Biochemist: This site on a putative Fis-like DNA-binding protein from Gammaproteobacteria mixes greasy helical surfaces with acidic and basic side chains. How does an antibody Fv cover the nonpolar parts without stranding a charge?

The target is: MNTAEALMADAPIELTSPITEPTPAASQNQSLRDCVEQAMSNYFKHLDGQSVSAVYDLVMAEVEAPMLEVVMKYTRHNQTKAAQVLGLNRGTLRKKLKQYGLL

The starting Fv is: VH: QVQLQESGPGLVKPSETLSLTCTVSGGSISSNSYSWGWIRQPPGKGLEWIGSINPFLIATYNPSLKSRVTISVDTSKNQFSLKMNSMTAADTAVYYCARVLQRVRSEGTIIYIHALDYWGQGTLVTVSS VL: QSALTQPPSVSGAPGQRVAISCTGSSANIEYGYPIHWYQQLPRTAPKLLIYGENNRPSGVPDRFSGSQSGTSASLVITGLQPEDEADYFCQSLIDSRYHFVFGTGTKVTVL

Predicted starting complex, target first:
Amino acid sequence: MNTAEALMADAPIELTSPITEPTPAASQNQSLRDCVEQAMSNYFKHLDGQSVSAVYDLVMAEVEAPMLEVVMKYTRHNQTKAAQVLGLNRGTLRKKLKQYGLL
Amino acid sequence: QVQLQESGPGLVKPSETLSLTCTVSGGSISSNSYSWGWIRQPPGKGLEWIGSINPFLIATYNPSLKSRVTISVDTSKNQFSLKMNSMTAADTAVYYCARVLQRVRSEGTIIYIHALDYWGQGTLVTVSS
Amino acid sequence: QSALTQPPSVSGAPGQRVAISCTGSSANIEYGYPIHWYQQLPRTAPKLLIYGENNRPSGVPDRFSGSQSGTSASLVITGLQPEDEADYFCQSLIDSRYHFVFGTGTKVTVL
């Protein structure tokens, strides 16, 4: 993961630069946990009493697909390094990449 | 079988807002298997995706149009709608609504495909002074 | 522009085989998202013809088949019939944010 902090896409985390540039306030003020809770709450409120199933896969796809895309870009499509960054074995990562069309 | 039908005005003046509605029958708009999309086709030209709305009621838009497009859902009427502001002659097209099939099971695993499996018949919208 | 590029037209005699390419730009489409195919008969709405690599919805004849390699795909029509004269579009995602893109379209003419 040495390129994660210094050399990603040649926007490395070389740390003598002006890294004081702030992250957009909206993304820092809203936790991932809060976003998921709000989306789930809104989803159930708008069902209008209809029965539901398979919500787990629906929610996980909304999180996993963009997470995998970002990590693949970060590692320049190196699946071995992406698996290492994610803490997944390579076979598991490849199965997920196939599920989301990220091969 | 699911059917989709567009409704709305066929003529819009320049700078005004287009408002279209798609009525879904034979299936529920609230199903978590589907998203719902709008596509247009200028006469004699190709297909352009306008935007889609997912089961979380979060819309995603074509970046070239997103500043003037809004997609919404009315679950009580089993309908979803398109509003497009600031219409010009370049927006003259046939407008389609469509259902997006998000995923299928293939060889024992779920694959996310996002295919447009059912389309409305289309409605021509002309922008003319 | 980021697009799925298709030949403008292909033609064949009845009974022949035609193939339609759909080529994704690697500069604009980074991943091999599933590519789907639509048939648009004259003055009608498009209809899903092939989804994913090679799945046919109910009612689509088996003379239609698809294949995909990376960001490029091919639609093959064997045993070409007069009713196959139509416009054909491919479609996929540009990214995981569900931005859709259609191919430029191919007119199939049956001679």

Structural biologist: All the structures and outcomes here come from computer prediction, so real binding may differ. H: and L: mark the Fv's heavy and light chains, target residues have no prefix, and numbering is sequential along each chain.

Biochemist: Does the first round, L:Y31R/L:Y98H, disrupt association with the target?

Structural biologist: Yes, predicted association weakens, so the starting design remains the current lead. L:Y31 lies against E69, M72, H77 and L102 and hydrogen-bonds to the E69 backbone, whereas arginine only grazes the target's tail. Histidine loses the hydrogen bond from L:Y98 to E62, and the H:I110 backbone lets go of Q99. Either substitution could be responsible.

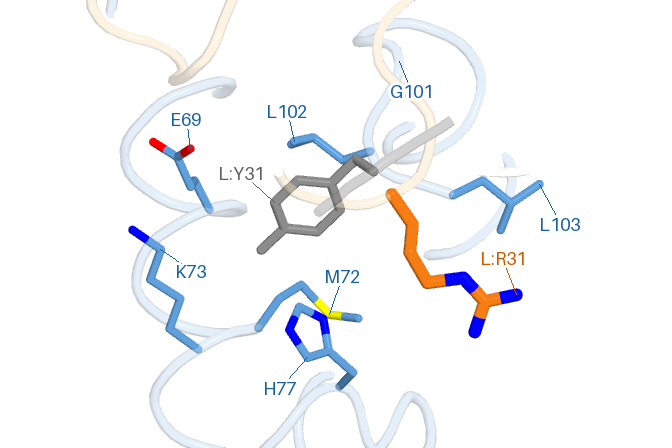
L:Y31R, with the old side chain gray, the new one orange, and target residues including E69, M72 and L102 blue. Dashes in these pictures mark polar contacts in a single prediction; some don't hold up in repeat predictions, and the text doesn't count them.

Biochemist: Can you tell me whether H:E107P improves affinity?

Structural biologist: No, predicted affinity is steady. The glutamate only brushes K98 and proline makes no lasting contact, so little seems at stake.

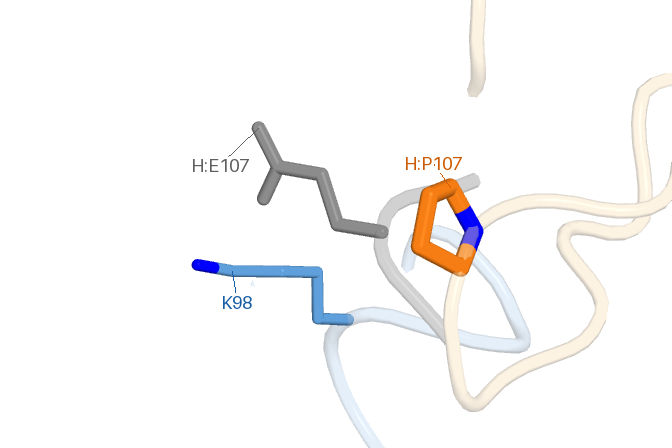
H:E107P beside target K98.

Biochemist: If we introduce H:L57E, should we expect improvement?

Structural biologist: No, expect no meaningful change. Nonpolar contact with H46 becomes a hydrogen bond, while L:Y33 loses its backbone bond to G101. Histidine's polar ring plausibly accepts either partner.

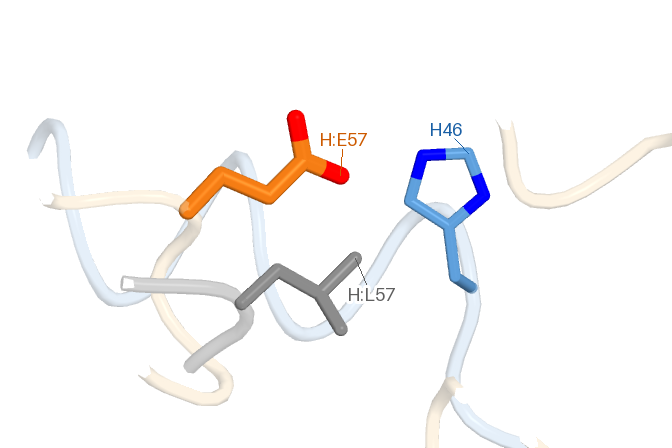
H:L57E beside target H46.

Biochemist: Would an H:S28T variant beat the current lead?

Structural biologist: Probably not; they are modelled as even. Serine's hydrogen bond to Q50 fades to a glancing touch and H:P55 leaves Y43, apparently at little cost.

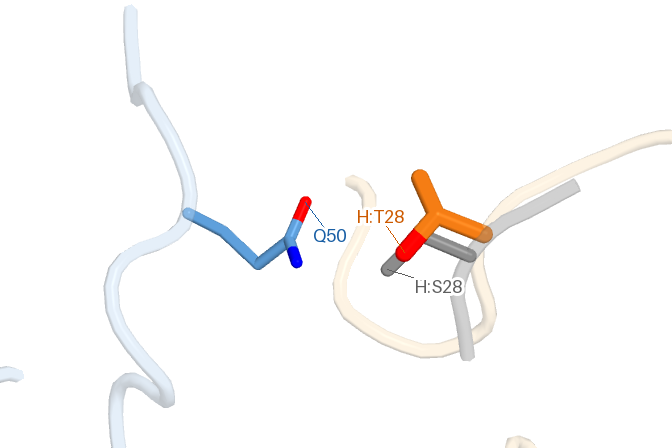
H:S28T near target Q50.

Biochemist: Does H:Y112W disrupt association?

Structural biologist: No, it is predicted to promote association, and it becomes the current lead. This CDR-H3 position gives up a hydrogen bond to the D57 backbone but keeps its backbone pairing with Q99 and its contacts with A61 and Y100. The larger indole also spreads over D57 and L58, which may explain the gain. Nearby, H:I110 meets D57, and H:R103 forms a salt bridge to it.

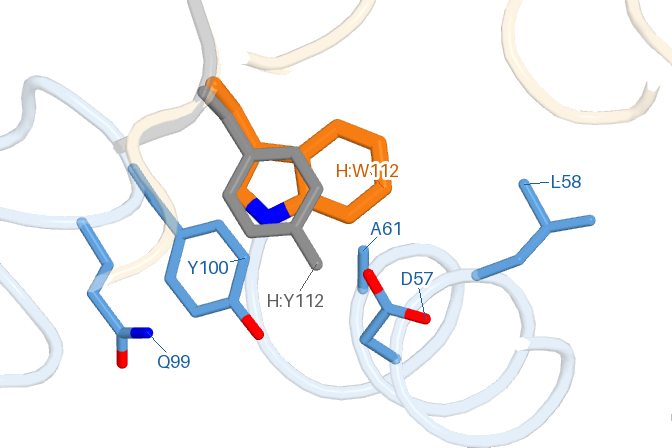
H:Y112W among target D57, L58, A61, Q99 and Y100.

Biochemist: Does L:Y31F improve affinity?

Structural biologist: Yes, computed affinity improves, and the substitution carries forward. Removing the hydroxyl costs the bond to the E69 backbone, yet this CDR-L1 ring still sits against E69, M72, H77 and L102 and now reaches K73. I infer that the patch values a snug ring above that hydrogen bond.

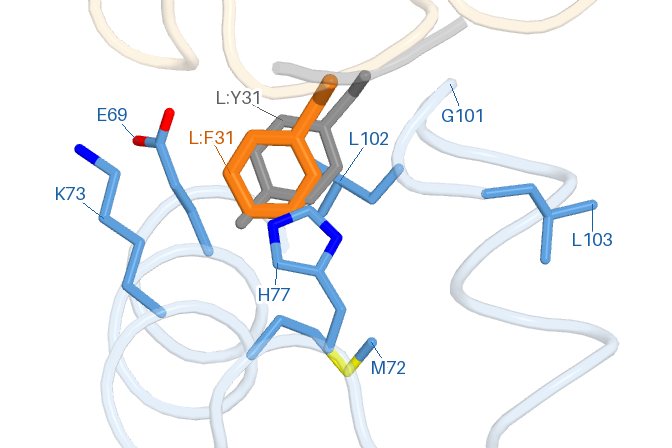
L:Y31F among target E69, M72, K73, H77 and L102.

Biochemist: Should we expect a gain from H:R103N?

Structural biologist: No, expect much the same binding. Asparagine drops the salt bridge to D57, but H:R105 takes it over, which may compensate.

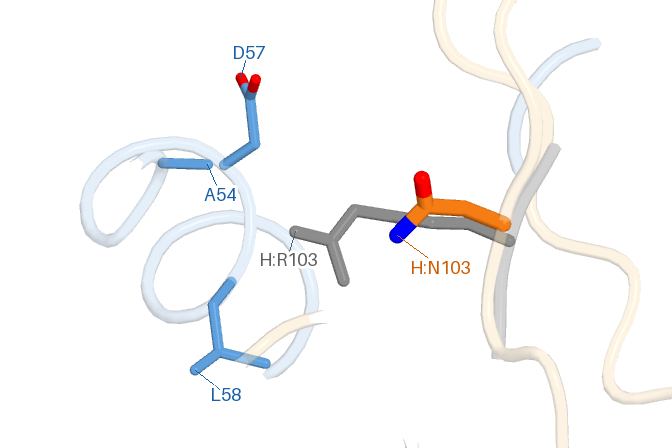
H:R103N near target A54, D57 and L58.

Biochemist: Assuming H:L57Y/L:F31L were built, would it beat the current lead?

Structural biologist: Probably not; it is predicted to fall far short. H:Y57 still meets H46, but L:L31 lacks the ring's contact with M72. L:E30 also slips off K73, while L:P34 gains G101. Poorer filling beside M72 is a plausible cause, though this round cannot separate that from the added bulk at H:57.

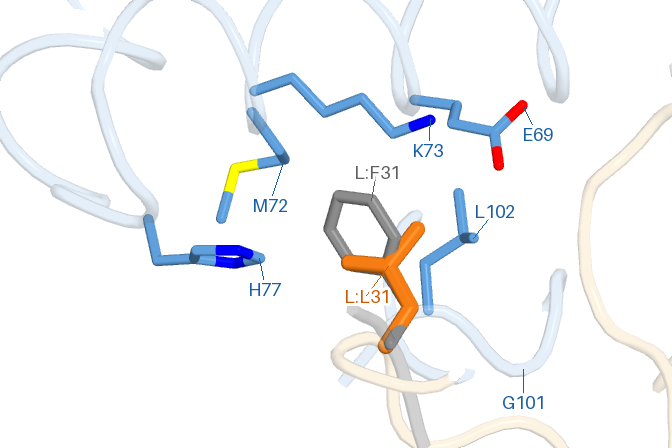
L:F31L among target E69, M72, K73, H77 and L102.

Biochemist: Does H:W112V/L:S96L disrupt association?

Structural biologist: Yes, severely, in the prediction. Valine keeps the Q99 backbone pairing and the Y100 contact but no longer reaches D57, L58 or A61. Leucine still touches E69, without serine's hydrogen bonds to it or its contact with A65. H:T109 and H:I110 also lose their hold on Q99. Both a smaller nonpolar surface and missing polar bonds could contribute.

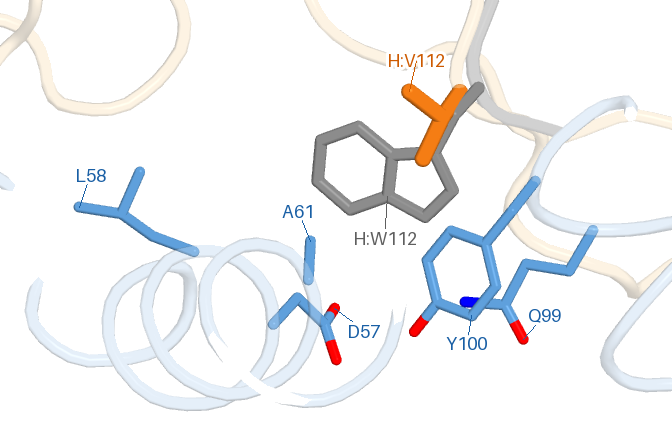
H:W112V among target D57, L58, A61, Q99 and Y100.

Biochemist: Is affinity any better with H:F56H/H:I110T?

Structural biologist: No, modelled affinity drops. H:F56 in CDR-H2 nestles among A39, Y43, L58, V59 and E62, and the smaller, more polar histidine retains only Y43 and L58. Threonine keeps the backbone bond to Q99 but loses isoleucine's contact with D57. Reduced hydrophobic coverage probably hurts, though neither substitution is isolated.

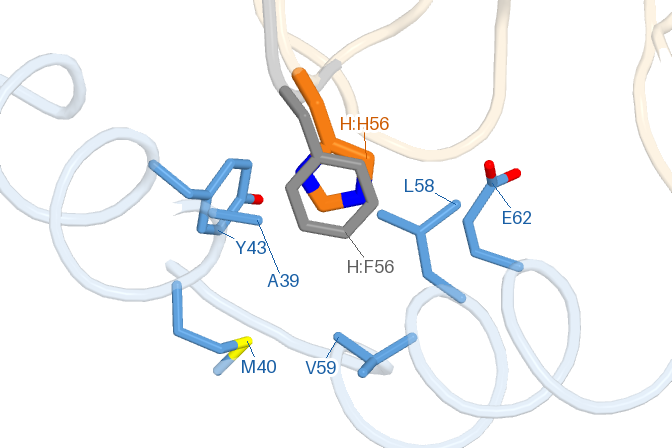
H:F56H among target A39, Y43, L58, V59 and E62.

Biochemist: If we introduce H:S30I, should the binder improve?

Structural biologist: No, expect no real difference. Serine skims Q50, whereas isoleucine rests on L47, and H:R103 gains a bond to the A54 backbone. The contacts don't explain why no benefit follows.

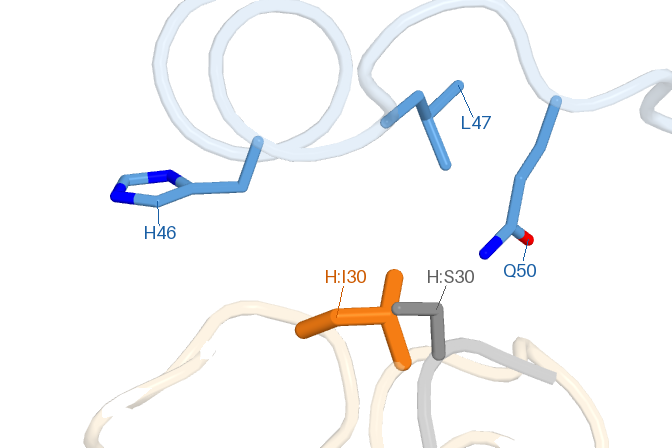
H:S30I near target H46, L47 and Q50.

Biochemist: Would H:S28Q outdo the current lead?

Structural biologist: Probably not; the prediction is a tie. In this lead serine hardly reaches Q50. The longer glutamine does, but pairing flexible polar groups may offer little over contact with water.

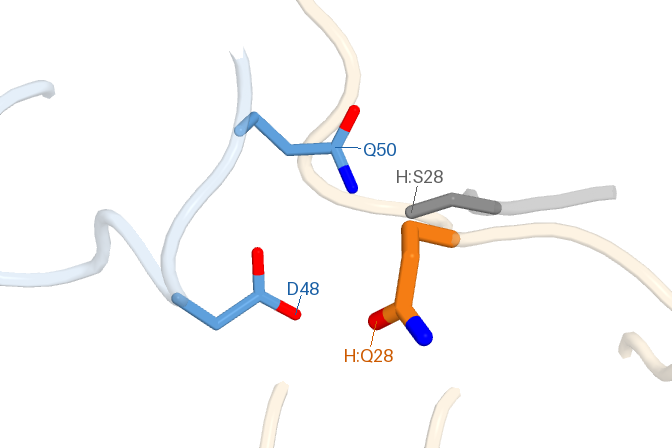
H:S28Q near target D48 and Q50.

Biochemist: Does H:L57I/H:T109I disrupt association?

Structural biologist: No, predicted association is unaffected. H:I57 keeps leucine's contact with H46, H:I109 meets K98 where threonine meets Q99, and L:Y98 loses its hydrogen bond to E62. It looks like an even exchange.

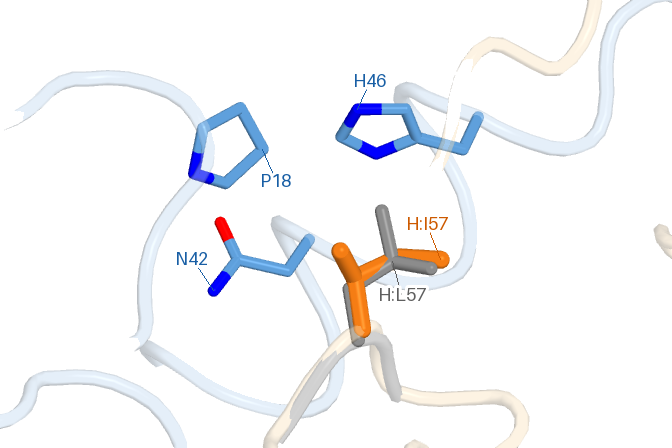
H:L57I near target P18, N42 and H46, with the old binder laid onto the new pose.

Biochemist: Does L:Y98Q raise affinity?

Structural biologist: No, computed affinity holds steady. Tyrosine's hydrogen bond to E62 gives way to a faint contact, suggesting that this bond is dispensable.

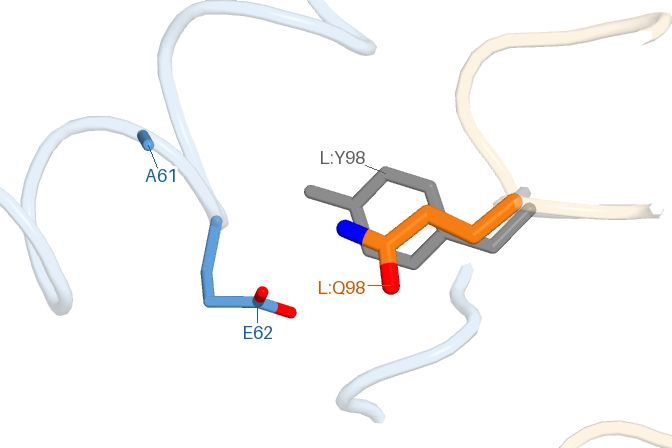
L:Y98Q beside target A61 and E62.

Biochemist: Should we expect improvement from L:S96T?

Structural biologist: No, expect comparable binding, so serine stays. Threonine preserves the hydrogen bonds to E69 and adds contacts with P66 and L102. With the hydroxyl retained, the extra methyl seems merely tolerated.

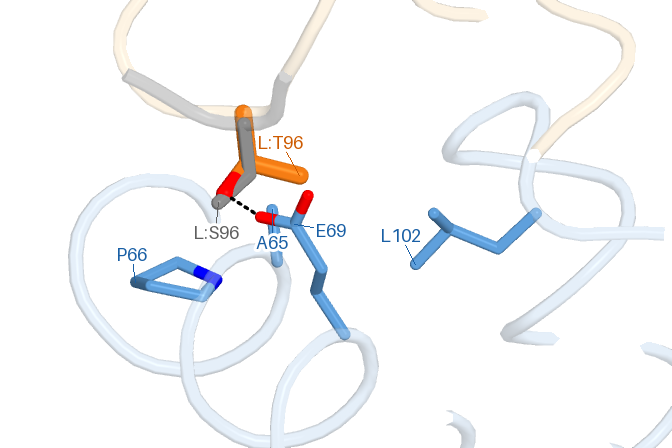
L:S96T among target A65, P66, E69 and L102.

Biochemist: If H:T109L/L:Y33R were built, would it beat the current lead?

Structural biologist: Most likely, yes; it is predicted to bind better, and both substitutions are kept. Leucine extends threonine's Q99 contact to K95 and K98, whose long hydrocarbon stems can suit a nonpolar neighbour. Arginine replaces tyrosine's hydrogen bond to E69 with a salt bridge, while giving up L102 and the backbone bond to G101. L:S96 also picks up P66 and a bond to the A65 backbone. Neither substitution can take sole credit.

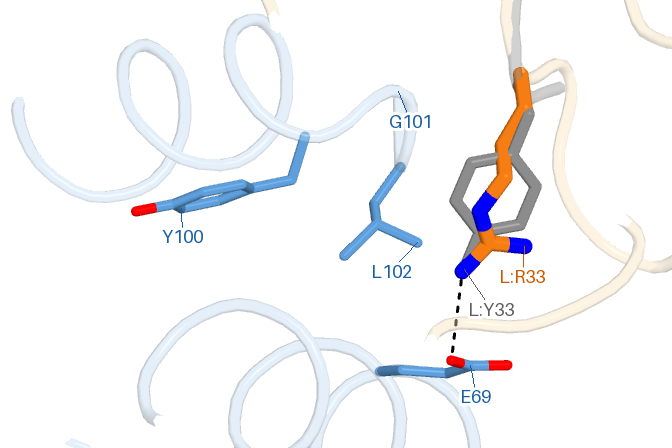
L:Y33R among target E69, Y100, G101 and L102.

Biochemist: Does L:D95K disrupt association?

Structural biologist: Yes, modelled association weakens, so aspartate stays. Lysine near E69 sounds attractive, but both side chains only skirt it. L:S96 loses its hold on A65, while L:G32 gains a backbone bond to L103, so the cost may be indirect, through a shift in CDR-L3.

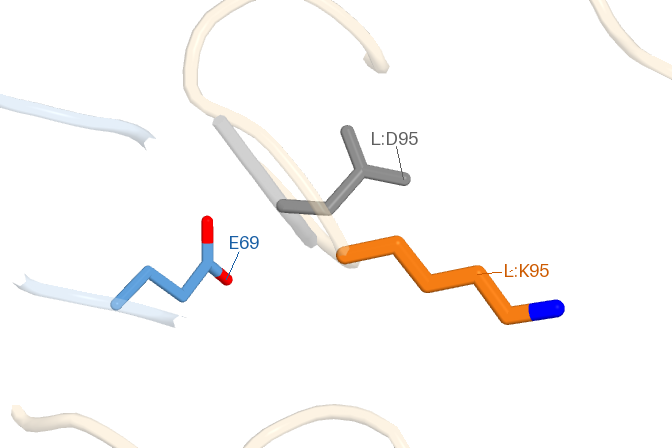
L:D95K near target E69.

Biochemist: Which design comes out best overall?

Structural biologist: The one carrying H:T109L/H:Y112W/L:Y31F/L:Y33R, which is confidently modelled and predicted to bind far better than the start.

Its sequence is: VH: QVQLQESGPGLVKPSETLSLTCTVSGGSISSNSYSWGWIRQPPGKGLEWIGSINPFLIATYNPSLKSRVTISVDTSKNQFSLKMNSMTAADTAVYYCARVLQRVRSEGLIIWIHALDYWGQGTLVTVSS VL: QSALTQPPSVSGAPGQRVAISCTGSSANIEFGRPIHWYQQLPRTAPKLLIYGENNRPSGVPDRFSGSQSGTSASLVITGLQPEDEADYFCQSLIDSRYHFVFGTGTKVTVL

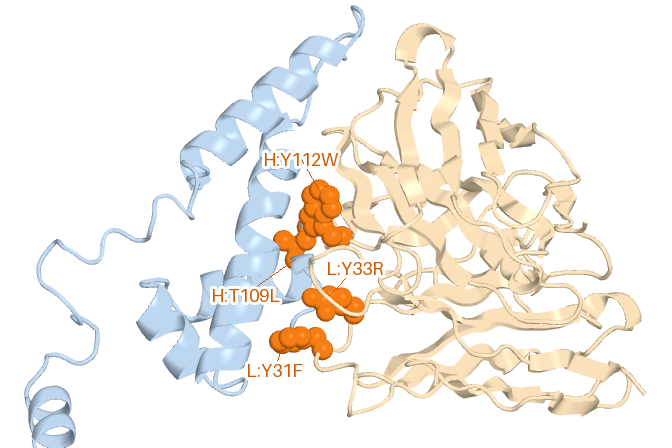
The whole final complex, with the target pale blue, the binder pale orange, and side chains that differ from the start as orange spheres.

Biochemist: So what does this target want from a binder?

Structural biologist: The predictions favor broad, largely nonpolar rings: tryptophan at H:112 over L58, A61 and Y100, phenylalanine at L:31 against M72 and L102, and probably phenylalanine at H:56 beside Y43 and V59. Around these, they favor CDR-H3 backbone bonds to Q99, a small hydroxyl side chain at L:96 facing E69, and, as a pair, arginine at L:33 for E69 and leucine at H:109 along K95 and K98.

They are indifferent to the substitutions tried at H:28, H:30, H:103 and H:107. They argue against lysine at L:95 and, on the evidence of paired substitutions only, against leucine at L:96 or replacing those central rings with smaller or charged side chains.